Designing a nanobody against a Kitasatospora thioesterase domain protein

Target, a polyketide synthase thioesterase domain-containing protein from Kitasatospora: MRRPSSTGDPMAADPRWLRTFPAVSGQAALQVVCFPPAGGAAGAFATLIDAADPETSVSVAILPGRETRLAEPAATRLDEVADALAARLAAVGIGERSPYVLLGHSLGGLLAHETARRLERVGAPRPLELVTVASPAPDHPGWTRTRRLPPAELMRRLGGIPPELHEVPQLLDHVVRALAADLAMLAGHHCDGAPVPVPLLVLGDPKDPQLPPGALDGWSRFTTAGCEFERVEGGHFPLGAEELCRRLLFRWRSSAAVHR

Starting nanobody: QWQLVESGGGLVQAGGSLRLSCTASGFDFGSLFMGWYRQTAGNEREWVAWIMSSDPAVYADSVKGRFTISRDNAKNTVYLQMNSLKPEDTAVYYCAAVDLDILGLSIDLYWGQGTPVTVSS

Here is the predicted structure of the unmutated complex.
């Protein structure tokens, strides 16, 4: 469903921002909107998409320079990405006909929170829950560590590219471009400390090698509607586990049934 | 924690076909760069094919037109379809994955255990 823009333009929000896997049995009883990690796309949520029941739709944010948008220049500002995603979700009337959930993995958790803030400002229906997976809290110093270094300095600090990759220049070009895009988007991130009135579910594996100790704890400061923490297995990629995906889907469908 | 598990290797006659699979766990599969390498006795590993998170795939000259790499993100699996096999394709084939850790500032390369392929004449 598309809404006309306030400027009279037939399409104010770019439809390329979301890829939707629709509910099989008609109008969805639940919509899940997924925000990928750095470098990721719809595949980051493949297990969840496969596990979804026929009355659940799953949409994945697709950033410039990825998947169906590969020919576009990569996004360089996280705030502009969040603006565009919120505009697209508002334009399709998110939450007006069916309850929805926002789900973000790693960098996608930060992006999902920034999108929720924008949806609140424009008066969109609130999601049932904002779920973050393996995502440091928005004010965690790990997010700002990389933005203070120019790209050339960051490449020097990578400690060398594995020698097995040197023989494949086309791969190296893609790897370098993907990394540069991720770093540029982080350079634009600024945390203003503002919470959302949306319940949070914060998921993480204590054994995740990519998360500093205590990185998830600060999420409780970013909601006014309660924050639940849950330990999961799977290291940095717990959403690769079918059992977790089925349990989350059941949780959300149960919540959707009560709130309709 | 993480695993890369290859399967599908074996003995085949020259001109035949095999399909190798590599299933990844403990990764965000969709953001991985996936590839295949091979190693013959007494030699260094050589790259065979790579597939990025989206097309296009890239191939070593020795296998272009005969081998096809593909991925199924729903199954966390990468495939190598090997057609028109020659005795010089005999090797142990290794699954490889590249992951970018932007918080840790690293390019991480992971290997499977290998699956042997023997092409007889």
């Amino acid at each position: 469903m598309r809404r006309p823009s306030s400027t009279g333009d037939p399409m104010a929000a770019d439809p390329r921002w979301l890829r939707t896997f629709p509910a099989v049995s008609g109008q969805a009883a639940l919509q899940v909107v997924c925000f990928p990690p750095a470098g990721g796309a719809a595949g980051a949520f493949a297990t969840l998409i496969d596990a979804a029941d026929p009355e659940t739709s799953v949409s994945v944010a697709i950033l410039p320079g990825r998947e169906t948008r590969l020919a576009e220049p990569a996004a360089t500002r996280l705030d502009e990405v969040a603006d565009a995603l919120a505009a697209r979700l508002a334009a399709v009337g998110i939450g007006e006909r069916s309850p929805y959930v926002l789900l973000g993995h790693s960098l996608g958790g930060l992006l999902a929170h920034e999108t929720a803030r924008r949806l609140e400002r424009v008066g969109a229906p609130r999601p049932l829950e904002l779920v973050t997976v393996a995502s440091p809290a928005p004010d965690h110093p790990g997010w700002t560590r990389t933005r203070r270094l120019p790209p050339a300095e960051l490449m020097r600090r990578l400690g060398g590219i594995p020698p097995e990759l040197h023989e494949v220049p086309q791969l190296l070009d893609h790897v370098v471009r993907a990394l540069a895009a991720d770093l540029a988007m982080l350079a634009g991130h600024h945390c203003d400390g503002a919470p959302v009135p949306v319940p949070l579910l914060v998921l993480g594996d204590p054994k995740d090698p990519q998360l500093p100790p205590g990185a998830l704890d600060g999420w409780s400061r970013f909601t006014t509607a309660g924050c639940e923490f849950e330990r999961v297995e799977g290291g940095h990629f717990p959403l690769g586990a079918e059992e977790l995906c089925r349990r989350l889907l059941f949780r959300w469908r149960s919540s959707a049934a009560v709130h309709r | 924690q993480w695993q890369l598990v290859e399967s599908g290797g074996g003995l085949v006659q020259a001109g035949g076909s095999l399909r190798l699979s590599c299933t990844a766990s403990g990764f965000d599969f969709g953001s991985l760069f996936m590839g295949w390498y091979r190693q013959t006795a007494g030699n260094e590993r050589e790259w065979v094919a790579w597939i990025m998170s989206s097309d296009p795939a890239v191939y070593a000259d020795s296998v272009k037109g005969r081998f096809t790499i593909s991925r199924d993100n729903a199954k966390n699996t990468v495939y190598l379809q090997m057609n028109s096999l020659k005795p010089e394709d005999t090797a142990v084939y290794y699954c490889a994955a590249v992951d970018l850790d932007i918080l840790g500032l690293s390019i991480d390369l992971y290997w499977g255990q290998g699956t042997p392929v023997t092409v007889s004449s």

The site is largely helical and nonpolar. Binder CDR2 and nearby framework residues meet target E164 to H174, CDR3 reaches target W143, L158, L179, L183 and Q210, and CDR1 lies against target G39, A44 and F237. Numbering runs sequentially along each chain, without an antibody scheme. All structures and outcomes here are computed predictions, and no binding has been measured. Each candidate is built on, and compared with, the best design so far, called the baseline.

1. V58I enlarges a CDR2 valine that rests against target Q170. With this replacement, the predicted association seems to improve. The isoleucine keeps that contact and reaches target L171, so the larger side chain probably buries more nonpolar surface. V58I enters the baseline.

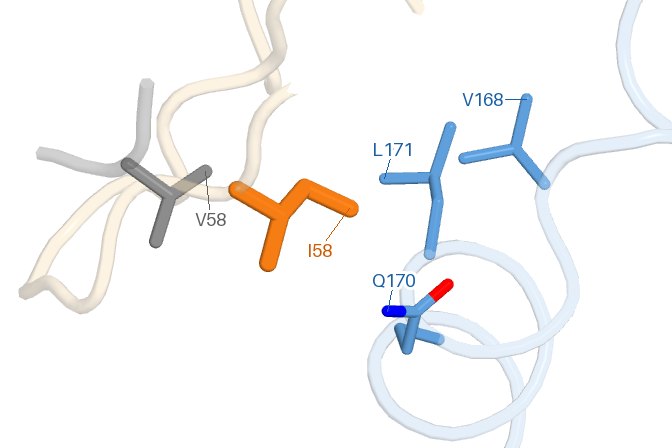
V58I beside target V168, Q170 and L171, with the old side chain gray, the new one orange and target residues blue. Each close-up shows one of several predicted models, with close polar atoms joined by dashes; only those that persist from model to model count as bonds in the text.

2. S31A and D108Y replace a CDR1 serine that grazes target A38 to G40 and a CDR3 aspartate that grazes target Q210. After both, the binder shows a predicted gain in affinity over the baseline. Binder A31 makes a backbone-to-backbone hydrogen bond with target G39, while Y108 lies against target P209 and Q210 and bonds to the P209 backbone. Replacing poorly engaged polar groups may help, though neither edit can be credited alone. Both are carried forward.

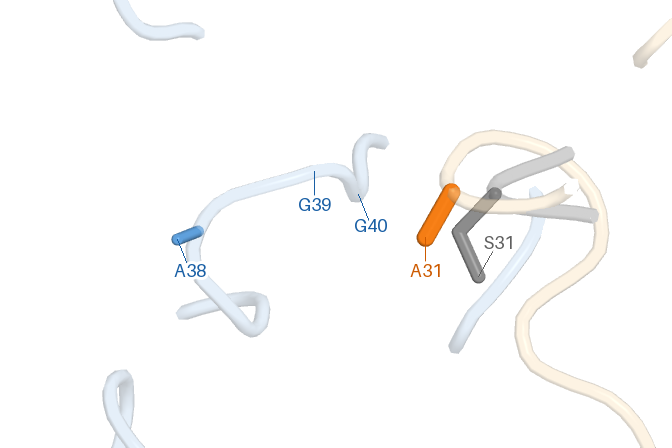
S31A beside target A38, G39 and G40.

3. Y108V removes the tyrosine that meets target P209 and Q210. Of the baseline and this variant, neither is predicted to be the better binder. The valine finds no lasting partner and binder A31 loses its hydrogen bond, while binder I107 gains target L165. The tyrosine's contacts therefore appear dispensable, but a tie leaves the baseline unchanged.

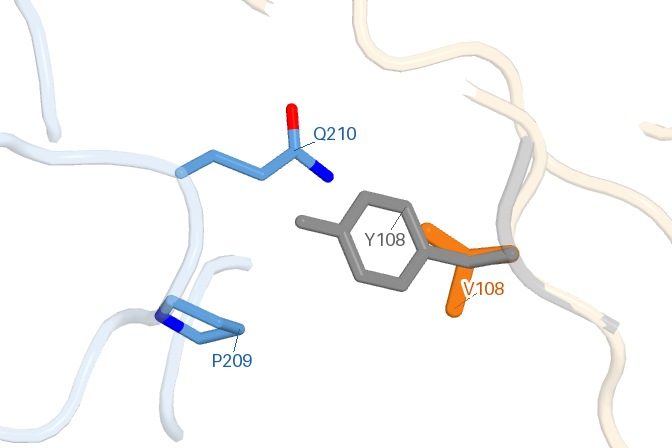
Y108V beside target P209 and Q210.

4. L103N and L105D replace CDR3 leucines, the first touching target P136, G142 and W143, the second target L154 and L183. With these installed, the design is expected to prove a far inferior binder. N103 instead meets target Q210 and hydrogen-bonds to target S106, while D105 only skims target L158 to G160. Polar side chains probably cannot repay the cost of shedding water in this nonpolar region. Both leucines stay.

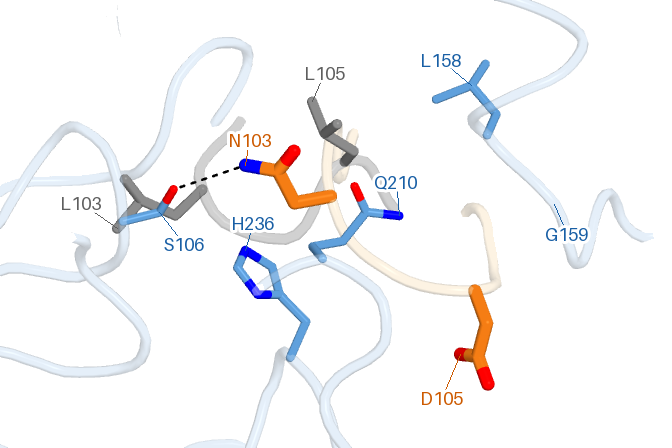
L103N and L105D near target S106, L158, G159 and Q210, with the old binder laid onto the new pose.

5. D28R and M52G alter CDR1 and CDR2. The aspartate touches target P37, A44 and F237 and bonds to the A44 backbone; the methionine touches target L171 and H174. The prediction for the pair is probable impairment. R28 contacts only target A46, and G52 has no stable contact. A poorly fitting arginine, lost methionine packing or both could be responsible. Neither replacement is kept.

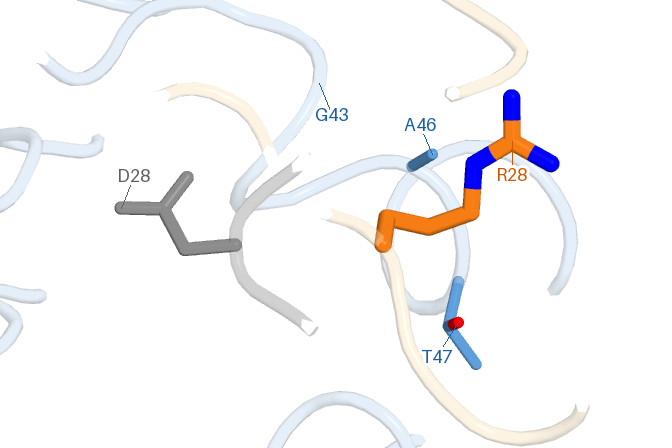
D28R near target G43, A46 and T47, with the old binder laid onto the new pose.

6. I58Y and I107L replace a CDR2 isoleucine on target Q170 and L171 and a CDR3 isoleucine on target P162 and V175. If tested, this candidate is expected to come out level with the baseline. Y58 retains only target Q170, whereas L107 keeps the old partners and adds target L158. Small gains and losses may cancel, and the baseline stands.

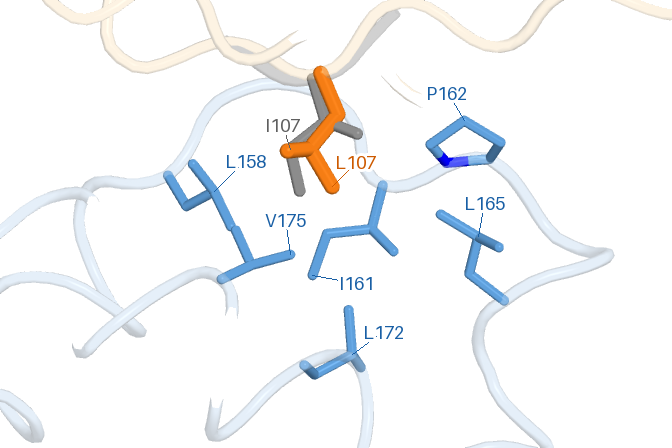
I107L among target L158, P162, L165 and V175.

7. F29S and Y108L replace a CDR1 phenylalanine that brushes target G43 and the tyrosine on target P209 and Q210. With these, the modelled association seems to hold. S29 has no regular partner, L108 keeps target Q210, and binder D28 gains hydrogen bonds to target T47 as binder A31 leaves target G39. Neither ring appears essential. The baseline is unchanged.

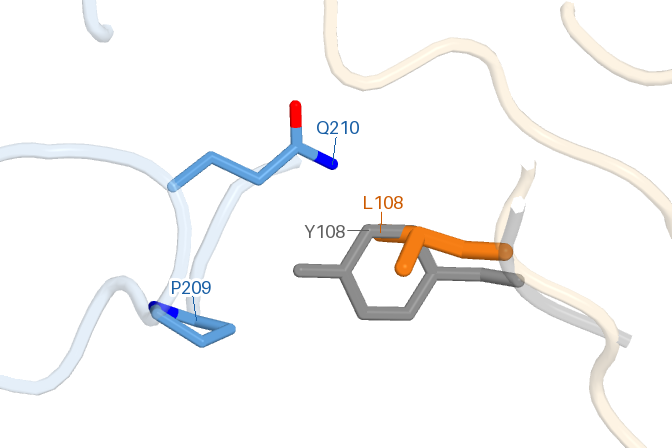
Y108L beside target P209 and Q210.

8. D99M and I102F both lie in CDR3, where the aspartate hydrogen-bonds to target Q210 and the isoleucine touches target D182, L183 and L186. After these replacements, the binder shows a computed loss in affinity relative to the baseline. M99 meets target F237, and F102 spreads across target A38, W143, L179, L183 and L186. However, the Q210 bond disappears, as does the bond from binder Y108 to target P209. Lost hydrogen bonds or crowding by the ring may outweigh the added packing. Both edits are dropped.

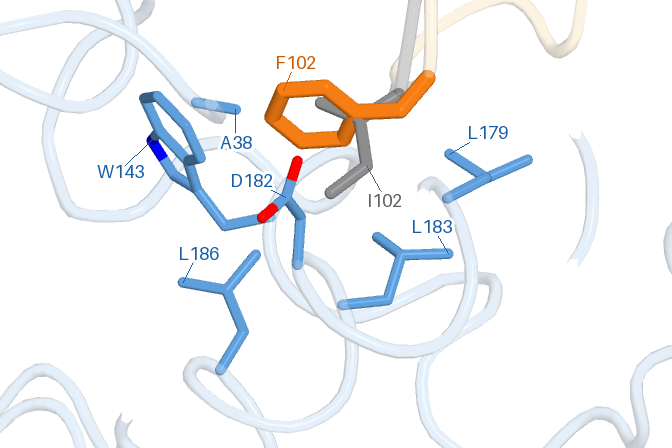
I102F among target A38, W143, L179, D182, L183 and L186.

9. F27A and G30N change a CDR1 phenylalanine on target F237 and a glycine just within reach of target G39. Between baseline and variant, the prediction favors neither. A27 still touches target F237 and N30 meets target G43, while binder D28 gains bonds to target A46 and T47 but leaves P37. The loop seems able to trade contacts at little cost. The baseline stands.

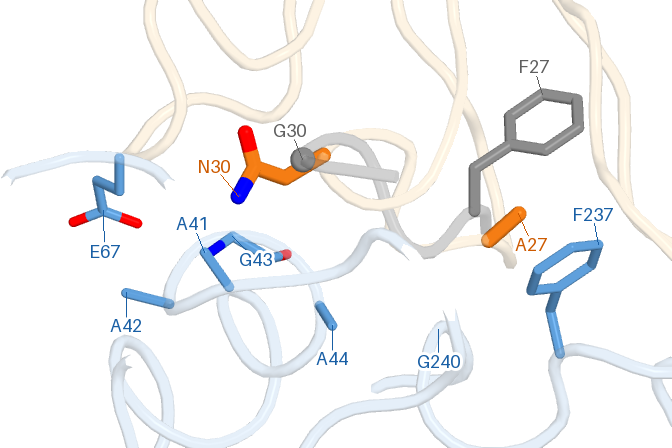
G30N and F27A near target A41 to A44 and F237.

10. D28A removes the carboxylate near target P37, A44 and F237, and S53D replaces a CDR2 serine that skims target L70. With both installed, the design is predicted to prove an equivalent binder. A28 keeps target A44 without a hydrogen bond, D53 grazes target E67, and binder E44 approaches the like-charged target E167. The contacts do not explain the tie, which suggests that position 28 can do without its charge. Neither edit is retained.

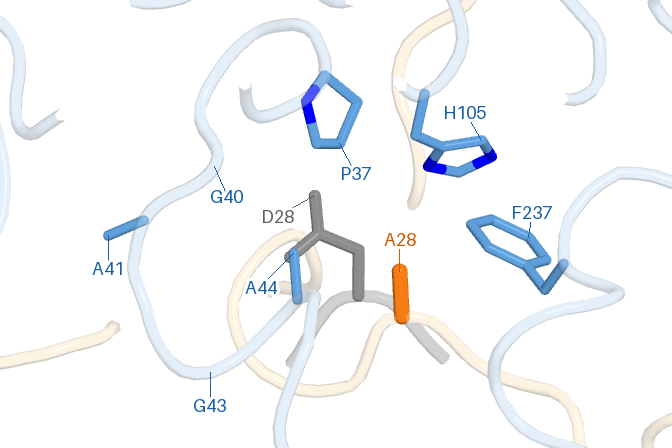
D28A near target P37, G40, A44 and F237.

11. G30D and F33Y replace the CDR1 glycine near target G39 and a phenylalanine lying on target L171, H174, V175 and A178. The predicted effect is a probable wash. D30 touches target A41 and bonds to the G43 backbone but sits near target E67. Y33 keeps target L171 and V175 and bonds to the H174 backbone. Charge repulsion and the loss of binder A31's hydrogen bond may offset the new bonds. The baseline remains.

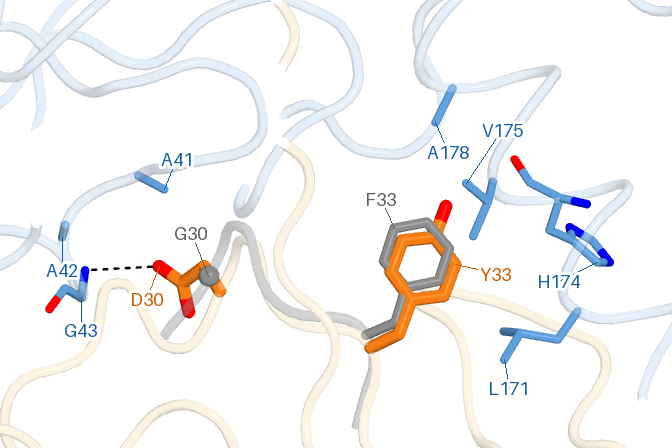
F33Y and G30D near target A41, G43, L171, H174 and V175.

12. M52H and L103W replace the methionine on target L171 and H174 and the leucine on target P136, G142 and W143. If tested, this candidate is expected to fall behind the baseline. H52 disengages from the target, while W103 keeps the leucine's partners. Together with candidate 5, this points to lost methionine packing, although neither isolates it and the tryptophan's bulk may also cost something. Both edits are discarded.

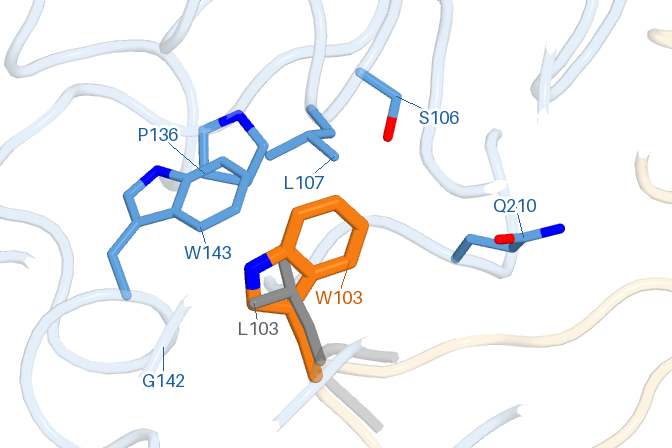
L103W near target P136, G142 and W143.

13. S53T and L105I replace the serine near target L70 and the leucine on target L154 and L183. With these, the computed association seems to improve. T53 makes no persistent contact, while I105 settles against target L154, R157 and L158. Binder D28 now bonds to the backbone of target G40 and A41, and binder A31 loses its hydrogen bond. Isoleucine's branching may fit this surface better, though an indirect effect of the threonine is possible. Both enter the baseline.

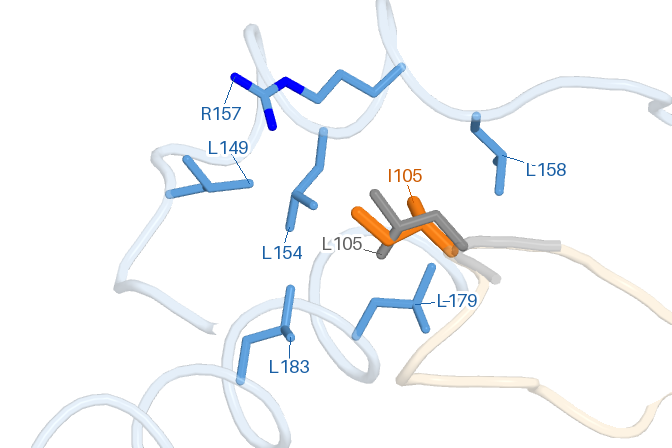
L105I among target L154, R157, L158 and L183.

14. D28E lengthens the aspartate bonded to target G40 and A41. D55N neutralizes a CDR2 aspartate that hydrogen-bonds to target H174 and forms a salt bridge with target R177. After both, the binder shows a large predicted loss in affinity. E28 bonds instead to the backbone of target G43 and A44, N55 loses its hold, and binder I105 leaves target R177. Since position 28 tolerates alanine in candidate 10, losing D55 is the likelier cause, although a longer residue at 28 may contribute. Neither edit is kept.

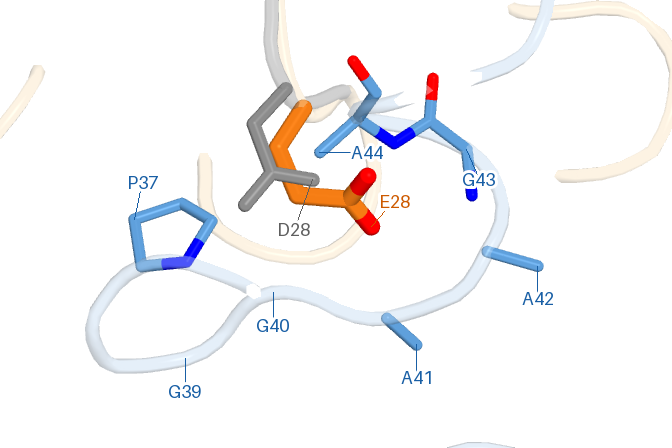
D28E near target P37 and G39 to A44.

The best design is candidate 13, carrying S31A, S53T, V58I, L105I and D108Y. It is predicted to bind far better than the starting nanobody, with moderate confidence in the modelled interface.

Final sequence: QWQLVESGGGLVQAGGSLRLSCTASGFDFGALFMGWYRQTAGNEREWVAWIMTSDPAIYADSVKGRFTISRDNAKNTVYLQMNSLKPEDTAVYYCAAVDLDILGISIYLYWGQGTPVTVSS

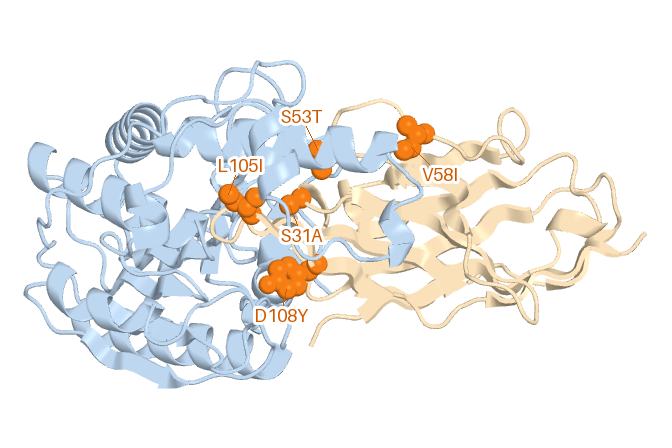
The final complex, with the target pale blue, the binder pale orange and side chains that differ from the start as orange spheres.

Against this target, the predictions favor a nonpolar CDR3 with medium-sized aliphatic side chains: binder L100, I102, L103, I105 and I107 cover the surface around target W143, L154, L158, V175 and L179. They also favor nonpolar packing around target L171 by binder F33, W50, M52 and I58, with isoleucine preferred to valine at 58. Acidic residues appear useful at binder 55, facing target H174 and R177, and perhaps at 99, facing target Q210. Binder positions 27, 29, 30 and 108 are more permissive.

The changes to avoid are inferred from paired replacements, so individual blame is uncertain. The predictions disfavor polar residues at binder 103 and 105, glycine or histidine at 52, neutralizing 55, long charged side chains at 28, and methionine at 99 combined with phenylalanine at 102.